Student: The target is a TlpA family protein disulfide reductase from Gemmatimonadota, or possibly one domain of it: MTGRRFALAVVLWSAVACARSDAPPTEVAVGKPIPPYAATTLEGKAASIADQKGKVVLLNVWATWCAPCREEIPYLQSLYDQHAANGLEVIGVSVDASGSEATIRDFRTDFGMRYPIWLDPDERVQTLYMALGVPASYLIDREGVLRWKHLGTVRATDTSFTKALGEALGAPLN

The starting binder is a nanobody, numbered sequentially along its chain: DVQLQASGGGSVQAGGSLRLSCVASQNISDFLSIGWYRQVPGSQRERVALIIRGLTAIAGSVEGRFTISRDNAKNSIYLQMNNLKPEDSAVYYCRAFGVDVYWGQGTQVTVSS

The two are predicted to dock like this:
């Protein structure tokens, strides 16, 4: 009996645990690393969450047809204006259908959105991040760890949000 | 490549019911999400019902009237549509997300008042 057979037996339990081949996708929970995500920007460039390490990321899933999404834009823009120099990135992920790029560009202009827009016409982000509706937002710290998530509008009066953002930036919000 | 074949569309009067079926060419348990979208001509495609990582998400406009289900042995998902309204008239598309995003060709639902 070679020593390889009892080394194989150690792996056998893991290999026989075929349930691991069916393991669910990476968990989306506060305190856990955010699952990998990549998209094309409105300008046609590749972009990813992994590229944002070192920044605090507020990722906002939205669409041009979503009225609550439109209502929160002034606040999201103000956060970007106030905190970008301290390492805040705001990213709007549009789930508008393919061929909506001109509509998205017009909407961006009309509503004064100056933060980056990523395109997700296949709604991949909604499956990967469990965004069961729009708007949905995810606050990701500089290490890529999810610190806050919300289905619905982001509000300045939400103390759980403002606390999480201040902690992620390393400074209290005013 | 993954093929999704949707069927069961047709014409029905308001208040009626239809059941849509979508058969996948591979094991549907391998997808991260699978379900139904609809599109009215001239409008964006909208989500109707999805099974996402084993949870169901139903659009508010059809909550209480539509039910999504699956049969893994038949590689099929179903959309039971009850109490149909004229605004439910659309082409209904089966969609799956796994390695890539896959779309069926669609099936027409027409609800007359």
């Amino acid at each position: 009996m070679t020593g390889r057979r009892f080394a194989l037996a150690v792996v056998l339990w893991s290999a026989v645990a075929c349930a691991r081949s069916d393991a669910p996708p990476t968990e989306v929970a506060v305190g856990k690393p955010i699952p990998p995500y990549a998209a094309t920007t409105l300008e046609g460039k590749a972009a990813s969450i992994a590229d944002q390490k070192g920044k605090v990321v507020l990722l906002n899933v939205w669409a041009t047809w979503c009225a609550p999404c439109r209502e929160e834009i002034p606040y999201l823009q103000s956060l970007y204006d106030q905190h970008a120099a301290n390492g805040l990135e705001v990213i709007g992920v549009s789930v508008d259908a393919s061929g909506s790029e001109a509509t998205i560009r017009d909407f961006r202009t009309d509503f004064g959105m100056r933060y980056p827009i990523w395109l997700d016409p296949d709604e991949r982000v909604q499956t990967l991040y469990m965004a069961l509706g729009v708007p949905a937002s995810y606050l990701i710290d500089r290490e890529g760890v999810l610190r806050w998530k919300h289905l619905g509008t982001v509000r300045a009066t939400d103390t759980s949000f403002t606390k999480a953002l201040g902690e992620a930036l390393g400074a209290p919000l005013n | 490549d993954v093929q999704l074949q949707a069927s069961g569309g047709g014409s029905v009067q308001a208040g009626g019911s239809l059941r849509l079926s979508c058969v996948a060419s591979q094991n549907i348990s391998d997808f991260l999400s699978i379900g139904w979208y609809r599109q009215v001509p001239g409008s964006q495609r909208e989500r109707v019902a999805l099974i996402i990582r084993g949870l169901t998400a139903i659009a508010g406009s059809v909550e209480g009237r539509f039910t999504i289900s699956r049969d893994n042995a038949k590689n099929s998902i179903y959309l039971q549509m009850n109490n149909l309204k004229p605004e439910d008239s659309a082409v209904y598309y089966c969609r799956a997300f796994g390695v890539d995003v896959y779309w069926g060709q669609g099936t027409q639902v027409t609800v007359s008042s």

Where do they meet?

Tutor: The site takes in the target's helical residues Arg124, Gln126, Thr127 and Leu128, and loop residues including Asp96, Ala97, Asp122, Glu123, Met130 and Leu132. The nanobody uses all three CDR loops, plus its framework residues Tyr37, Gln44 and Arg47. Every structure and outcome here is a computed prediction, with no binding measurements behind it.

Student: What happens to binding when the binder carries Val101Ile?

Tutor: Predicted binding improves, so this mutant becomes the running best. In CDR3, Val101 lies against the target's Asp122 and Arg124, while Ile101 rests on Asp122 alone. The extra carbon may fit the surface more snugly, but the contacts don't account for the gain.

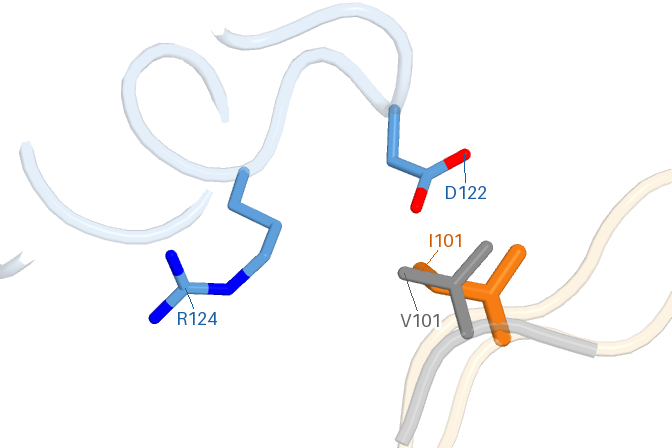
Val101Ile beside target Asp122 and Arg124, with the old side chain gray, the new one orange and target residues blue. Here and below, any dashes link polar atoms that lie close in one sampled model; the text follows the consensus of the predictions, so the two can differ.

Student: Does the Ser33Arg mutant retain less affinity than the running best?

Tutor: Yes, far less is predicted, and we keep the serine. Ser33, in CDR1, sits against the target's Thr127 and hydrogen-bonds to it. With arginine, no reliable binding arrangement emerges. The much longer side chain may be hard to accommodate among these particular neighbours.

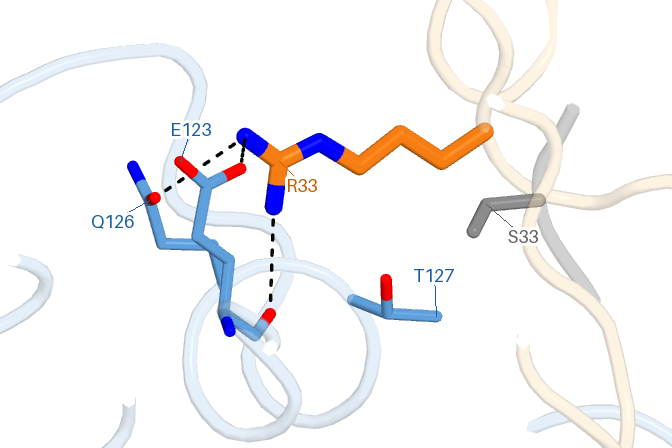
Ser33Arg with target Glu123, Gln126 and Thr127.

Student: Does Ile52His give the target a stronger partner?

Tutor: No, a much weaker one is expected, so Ile52 stays. This CDR2 residue nestles against the target's Thr127 and Leu132, whereas the histidine mutant has no dependable placement. A flat, polar ring is plausibly a poor substitute for a branched hydrocarbon next to a leucine.

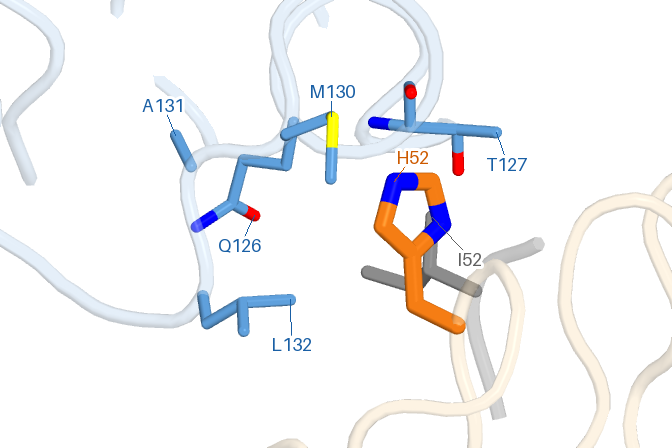
Ile52His near target Thr127, Met130 and Leu132.

Student: What is the impact of Leu32Met on binding strength?

Tutor: Computed binding strength is about the same, and the swap isn't kept. Leu32, in CDR1, only grazes the target's Thr127. The more flexible methionine reaches its Pro25 and Leu128, but those new contacts bring no clear advantage.

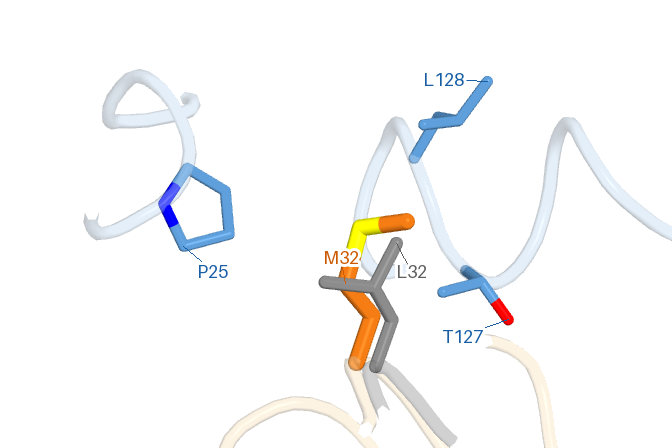
Leu32Met with target Pro25, Thr127 and Leu128.

Student: Can Ser33Thr be regarded as beneficial for engaging the target?

Tutor: No, it is predicted to be detrimental, and we leave it behind. Threonine has a hydroxyl like the one serine offers the target's Thr127, yet the mutant's position on the target becomes uncertain. Perhaps the added methyl, so close to the backbone, crowds its surroundings.

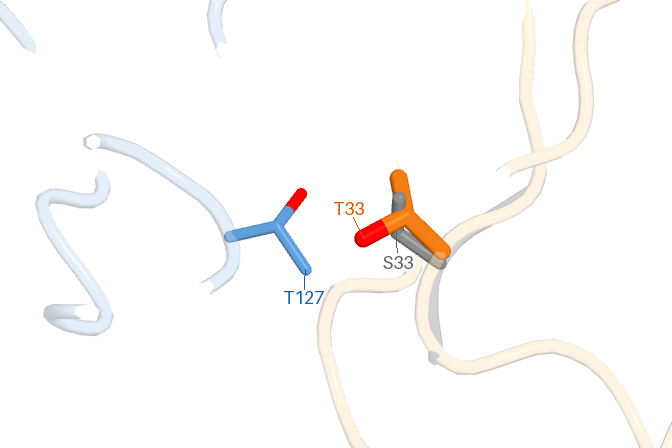
Ser33Thr overlaid on the earlier design's pose, beside target Thr127.

Student: Suppose I say Arg53Leu would impair recognition of the target. True?

Tutor: True, predicted recognition suffers badly, so Arg53 remains. This CDR2 arginine lies along the target's Met130, and in the starting design it also hydrogen-bonds to the backbone of target Thr26. Leucine might seem a good match for methionine, but gives no convincing complex. The position may need arginine's reach or its polar tip.

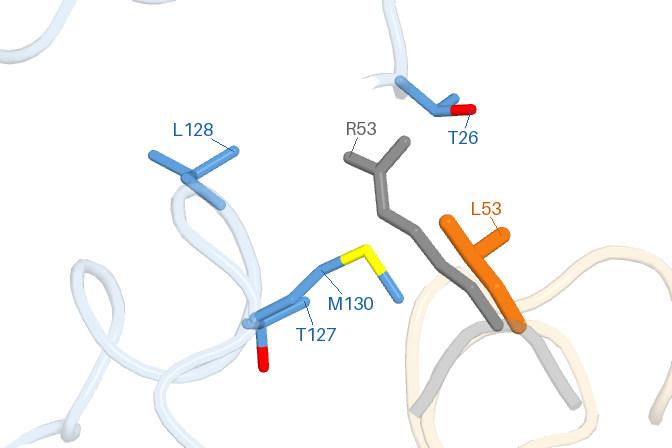
Arg53Leu overlaid on the earlier design's pose, near target Thr26, Thr127 and Met130.

Student: What happens to binding with Ser33His + Phe97Trp?

Tutor: Modelled binding deteriorates sharply, and neither swap is kept. Ser33 has its hydrogen bond to the target's Thr127, and Phe97, in CDR3, covers the target's Arg124, Thr127 and Leu128. The mutant can't be placed with confidence. Enlarging two residues that meet the same threonine may overcrowd it, though we can't assign the loss to either.

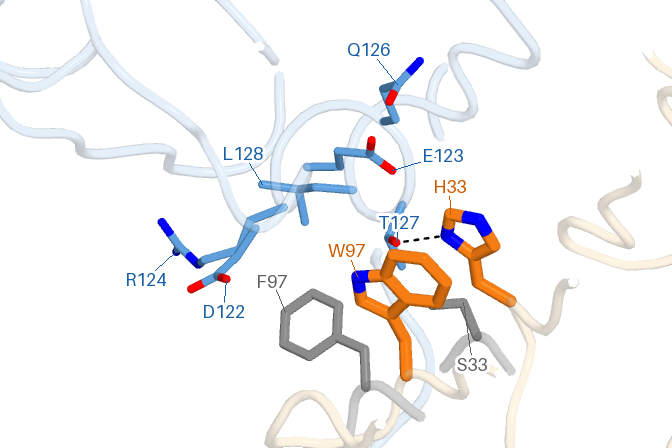
Ser33His + Phe97Trp around target Arg124, Thr127 and Leu128.

Student: Does the Phe97Glu mutant retain less affinity than the running best?

Tutor: No, it is predicted to hold more, and it takes over as the running best. Glutamate gives up the ring's contact with target Leu128, but forms a salt bridge with Arg124 and a hydrogen bond to Thr127, which it still lies against. Answering a charge and a hydroxyl seems to suit this helix better than covering them with a ring.

The neighbours adjust too. Binder Val99 gains a backbone hydrogen bond to target Arg124, binder Arg47 hydrogen-bonds to target Gln126, and binder Leu32 settles onto Thr127. Meanwhile, binder Ser33 loses its hydrogen bond and close contact with that threonine.

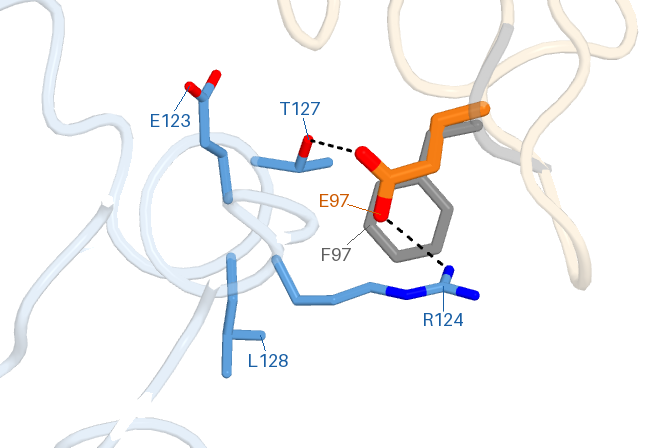
Phe97Glu with target Arg124, Thr127 and Leu128.

Student: Does Ile52Ser make a stronger partner for the target?

Tutor: No, the prediction is a far weaker one, so we drop it. In the running best, Ile52 leans on the target's Gln126 and Leu132, and with serine there is no trustworthy fit. Serine is small and histidine large, but both are polar, which suggests that this spot wants a nonpolar side chain.

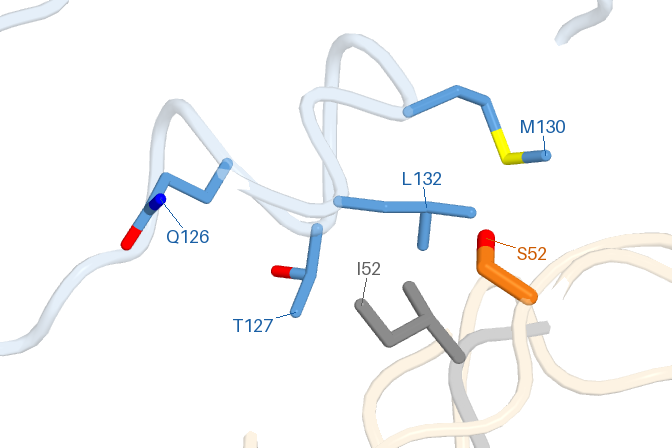
Ile52Ser near target Gln126 and Leu132.

Student: How does Ile52Leu affect binding strength?

Tutor: Predicted binding strength increases, and this mutant is the new running best. Where isoleucine meets the target's Gln126 and Leu132, leucine meets Thr127, Met130 and Leu132. It is the same size but branches farther from the backbone, which probably fits this largely hydrophobic patch better. The gain comes even though binder Arg53 loses its hydrogen bond to the backbone of target Thr26.

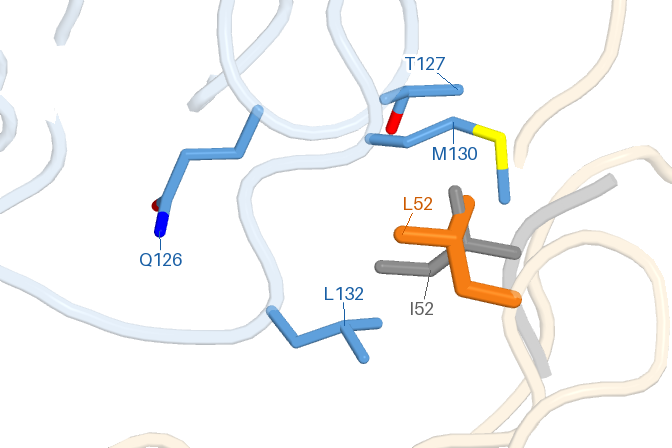
Ile52Leu with target Gln126, Thr127, Met130 and Leu132.

Student: Would Ser33Phe + Arg53Ile be beneficial for engagement?

Tutor: No, the pair is computed to be highly detrimental and is set aside. Ser33 now only brushes the target's Thr127, while Arg53 rests on its Pro25 and Met130. The mutant has no well-defined bound position. That echoes the result with leucine at 53, but the bulky ring at 33 could equally be responsible.

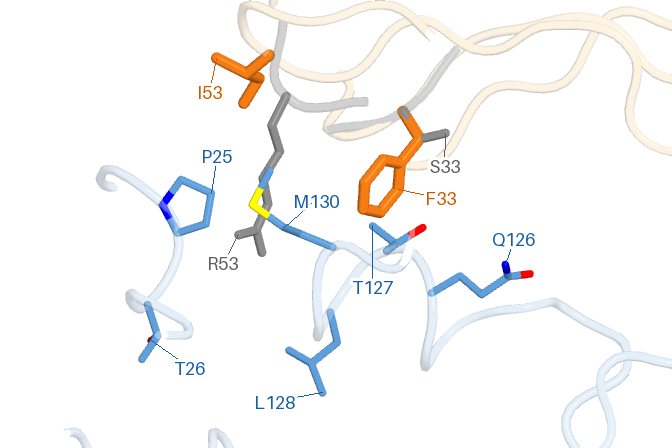
Ser33Phe + Arg53Ile overlaid on the earlier design's pose, near target Pro25, Thr127 and Met130.

Student: On the present running best, Ser33Thr would impair recognition. True?

Tutor: True, and the predicted loss is large this time, so serine stays. Again the threonine mutant yields no reliable complex. Ser33 hardly reaches the target's Thr127 here, so a broken hydrogen bond to it can't be the explanation. Branching near the backbone may disturb the loop, but the contacts don't settle that.

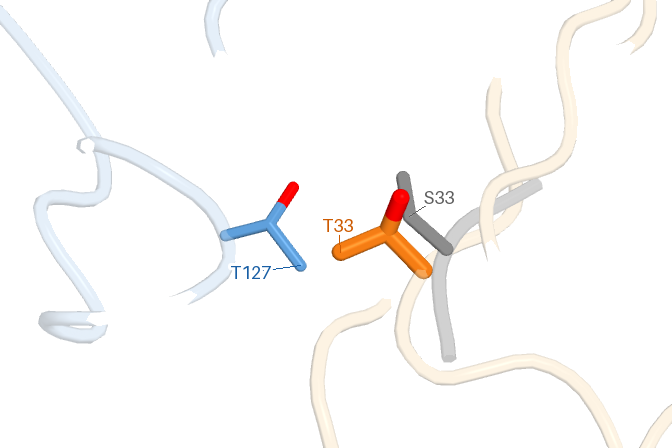
Ser33Thr beside target Thr127.

Student: What happens to binding when the binder carries Leu32Ala + Ser33Arg?

Tutor: Binding is predicted to improve, and both swaps enter the running best. Leu32 sits on the target's Thr127, which Ala32 only skims. Arg33 goes well beyond serine's faint contact: it lies against Thr127 and Glu123, forms a salt bridge with that glutamate and hydrogen-bonds to its backbone.

Student: Why does arginine behave so differently from before?

Tutor: Its surroundings differ. Alanine may free some room, and the binder has also acquired Glu97 and Leu52, both of which touch Thr127. No mutant separates these influences, so the credit goes to the pair in this setting.

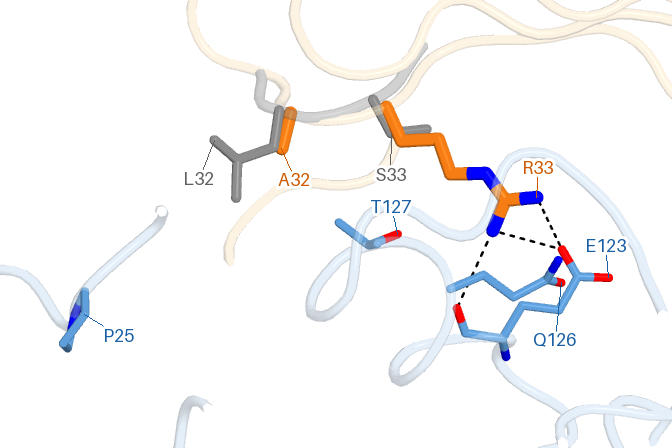
Leu32Ala + Ser33Arg with target Glu123 and Thr127.

Student: Does the Arg95His mutant retain less affinity than the running best?

Tutor: Yes, much less is expected, and Arg95 is retained. From the base of CDR3, it hydrogen-bonds to the backbone of the target's Asp122. With histidine the docking is uncertain. Being shorter and mostly uncharged, histidine probably can't reach that backbone or complement the acidic stretch of Asp122 and Glu123.

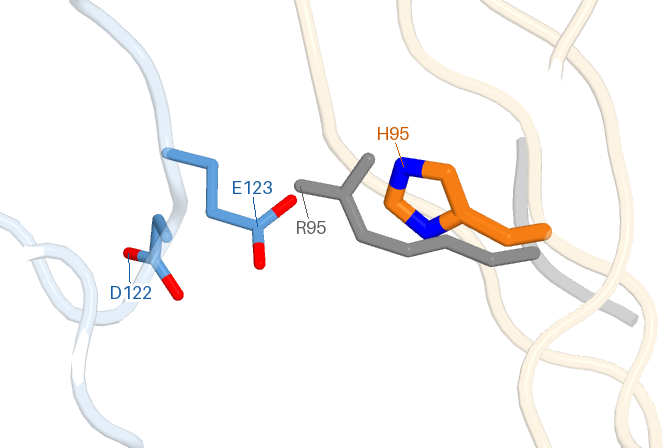
Arg95His near target Asp122 and Glu123.

Student: Does Ala57Leu give the target a stronger partner?

Tutor: No, a far weaker one in the prediction, so we keep alanine. Ala57, in CDR2, already sits against the target's Leu132, and the leucine mutant finds no convincing fit. The chemistry matches, so a lack of room is the likelier problem.

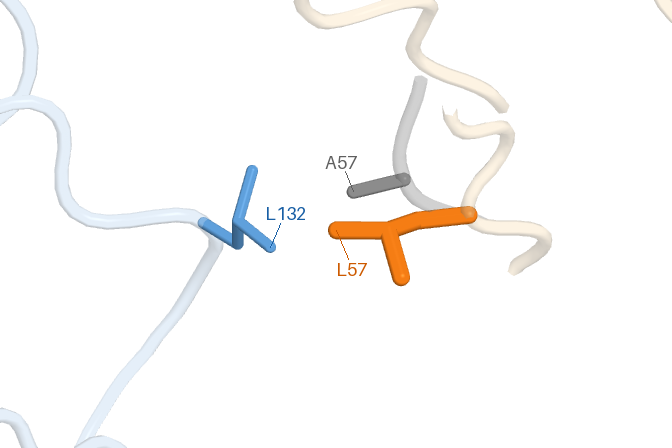
Ala57Leu beside target Leu132.

Student: What is the impact of Asp100Ser?

Tutor: Predicted binding strength is essentially unaffected, and the running best stands. At this CDR3 position, aspartate and serine both make only glancing contact with the target's Arg124. Unlike Glu97, Asp100 forms no salt bridge with it, which may be why its charge is dispensable.

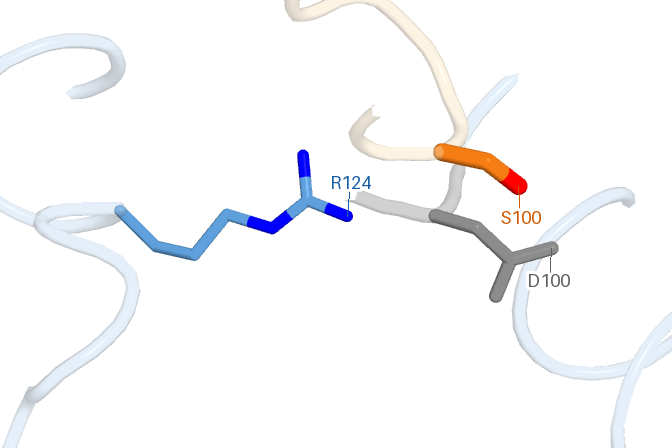
Asp100Ser beside target Arg124.

Student: Can Arg33Glu + Ala57Arg be regarded as beneficial?

Tutor: No, the pair is predicted to be severely detrimental, and neither is adopted. The running best has Arg33 paired with the target's Glu123 and Ala57 against its Leu132, while the mutant has no dependable bound arrangement. Glutamate would face a like charge, and arginine would bring bulk and charge to a close nonpolar contact. Either could be enough.

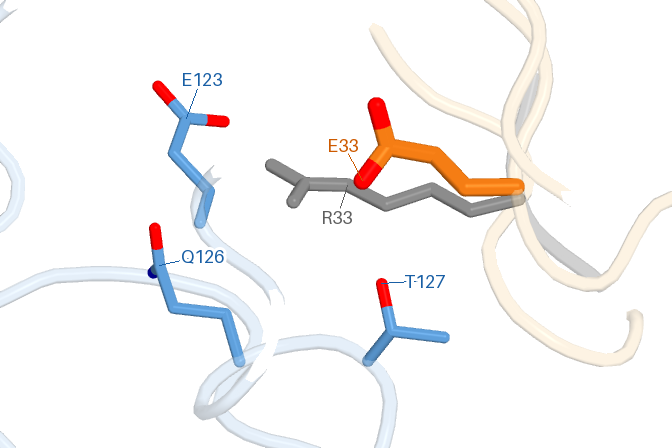
Arg33Glu overlaid on the earlier design's pose, near target Glu123, Gln126 and Thr127.

Student: Which design comes out best overall?

Tutor: The one carrying Leu32Ala + Ser33Arg + Ile52Leu + Phe97Glu + Val101Ile. Its interface is modelled with confidence, and it is predicted to bind far better than the start: DVQLQASGGGSVQAGGSLRLSCVASQNISDFARIGWYRQVPGSQRERVALILRGLTAIAGSVEGRFTISRDNAKNSIYLQMNNLKPEDSAVYYCRAEGVDIYWGQGTQVTVSS

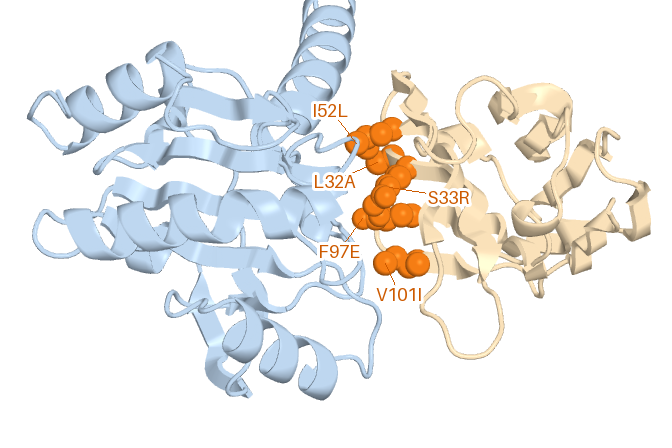
The whole final complex, with the target pale blue, the binder pale orange and side chains that differ from the start as orange spheres.

Student: So what does this target want from a binder?

Tutor: The predictions favor opposite charges facing the target's Glu123 and Arg124. Binder Glu97 pairs with Arg124 and hydrogen-bonds to Thr127. Binder Arg33 pairs with Glu123, though it is favored only in the company of Ala32, Leu52 and Glu97. Near target Asp122, they favor Arg95 for its hydrogen bond to the backbone, and isoleucine over valine at 101.

At the target's Met130 and Leu132, they favor a closely fitted nonpolar surface, with leucine at binder position 52 and a small alanine at 57. Alongside, Arg53 lies on Met130 and hydrogen-bonds to the backbone of Thr127. The binder's framework also takes part, with Tyr37 and Arg47 on target Glu123 and Gln44 on target Asp96 and Ala97, although no mutant tests those positions.

The predictions argue against polar residues at 52, bulk at 57, threonine at 33, and trading Arg53 or Arg95 for the shorter side chains tried. Position 100 looks more forgiving, accepting either aspartate or serine.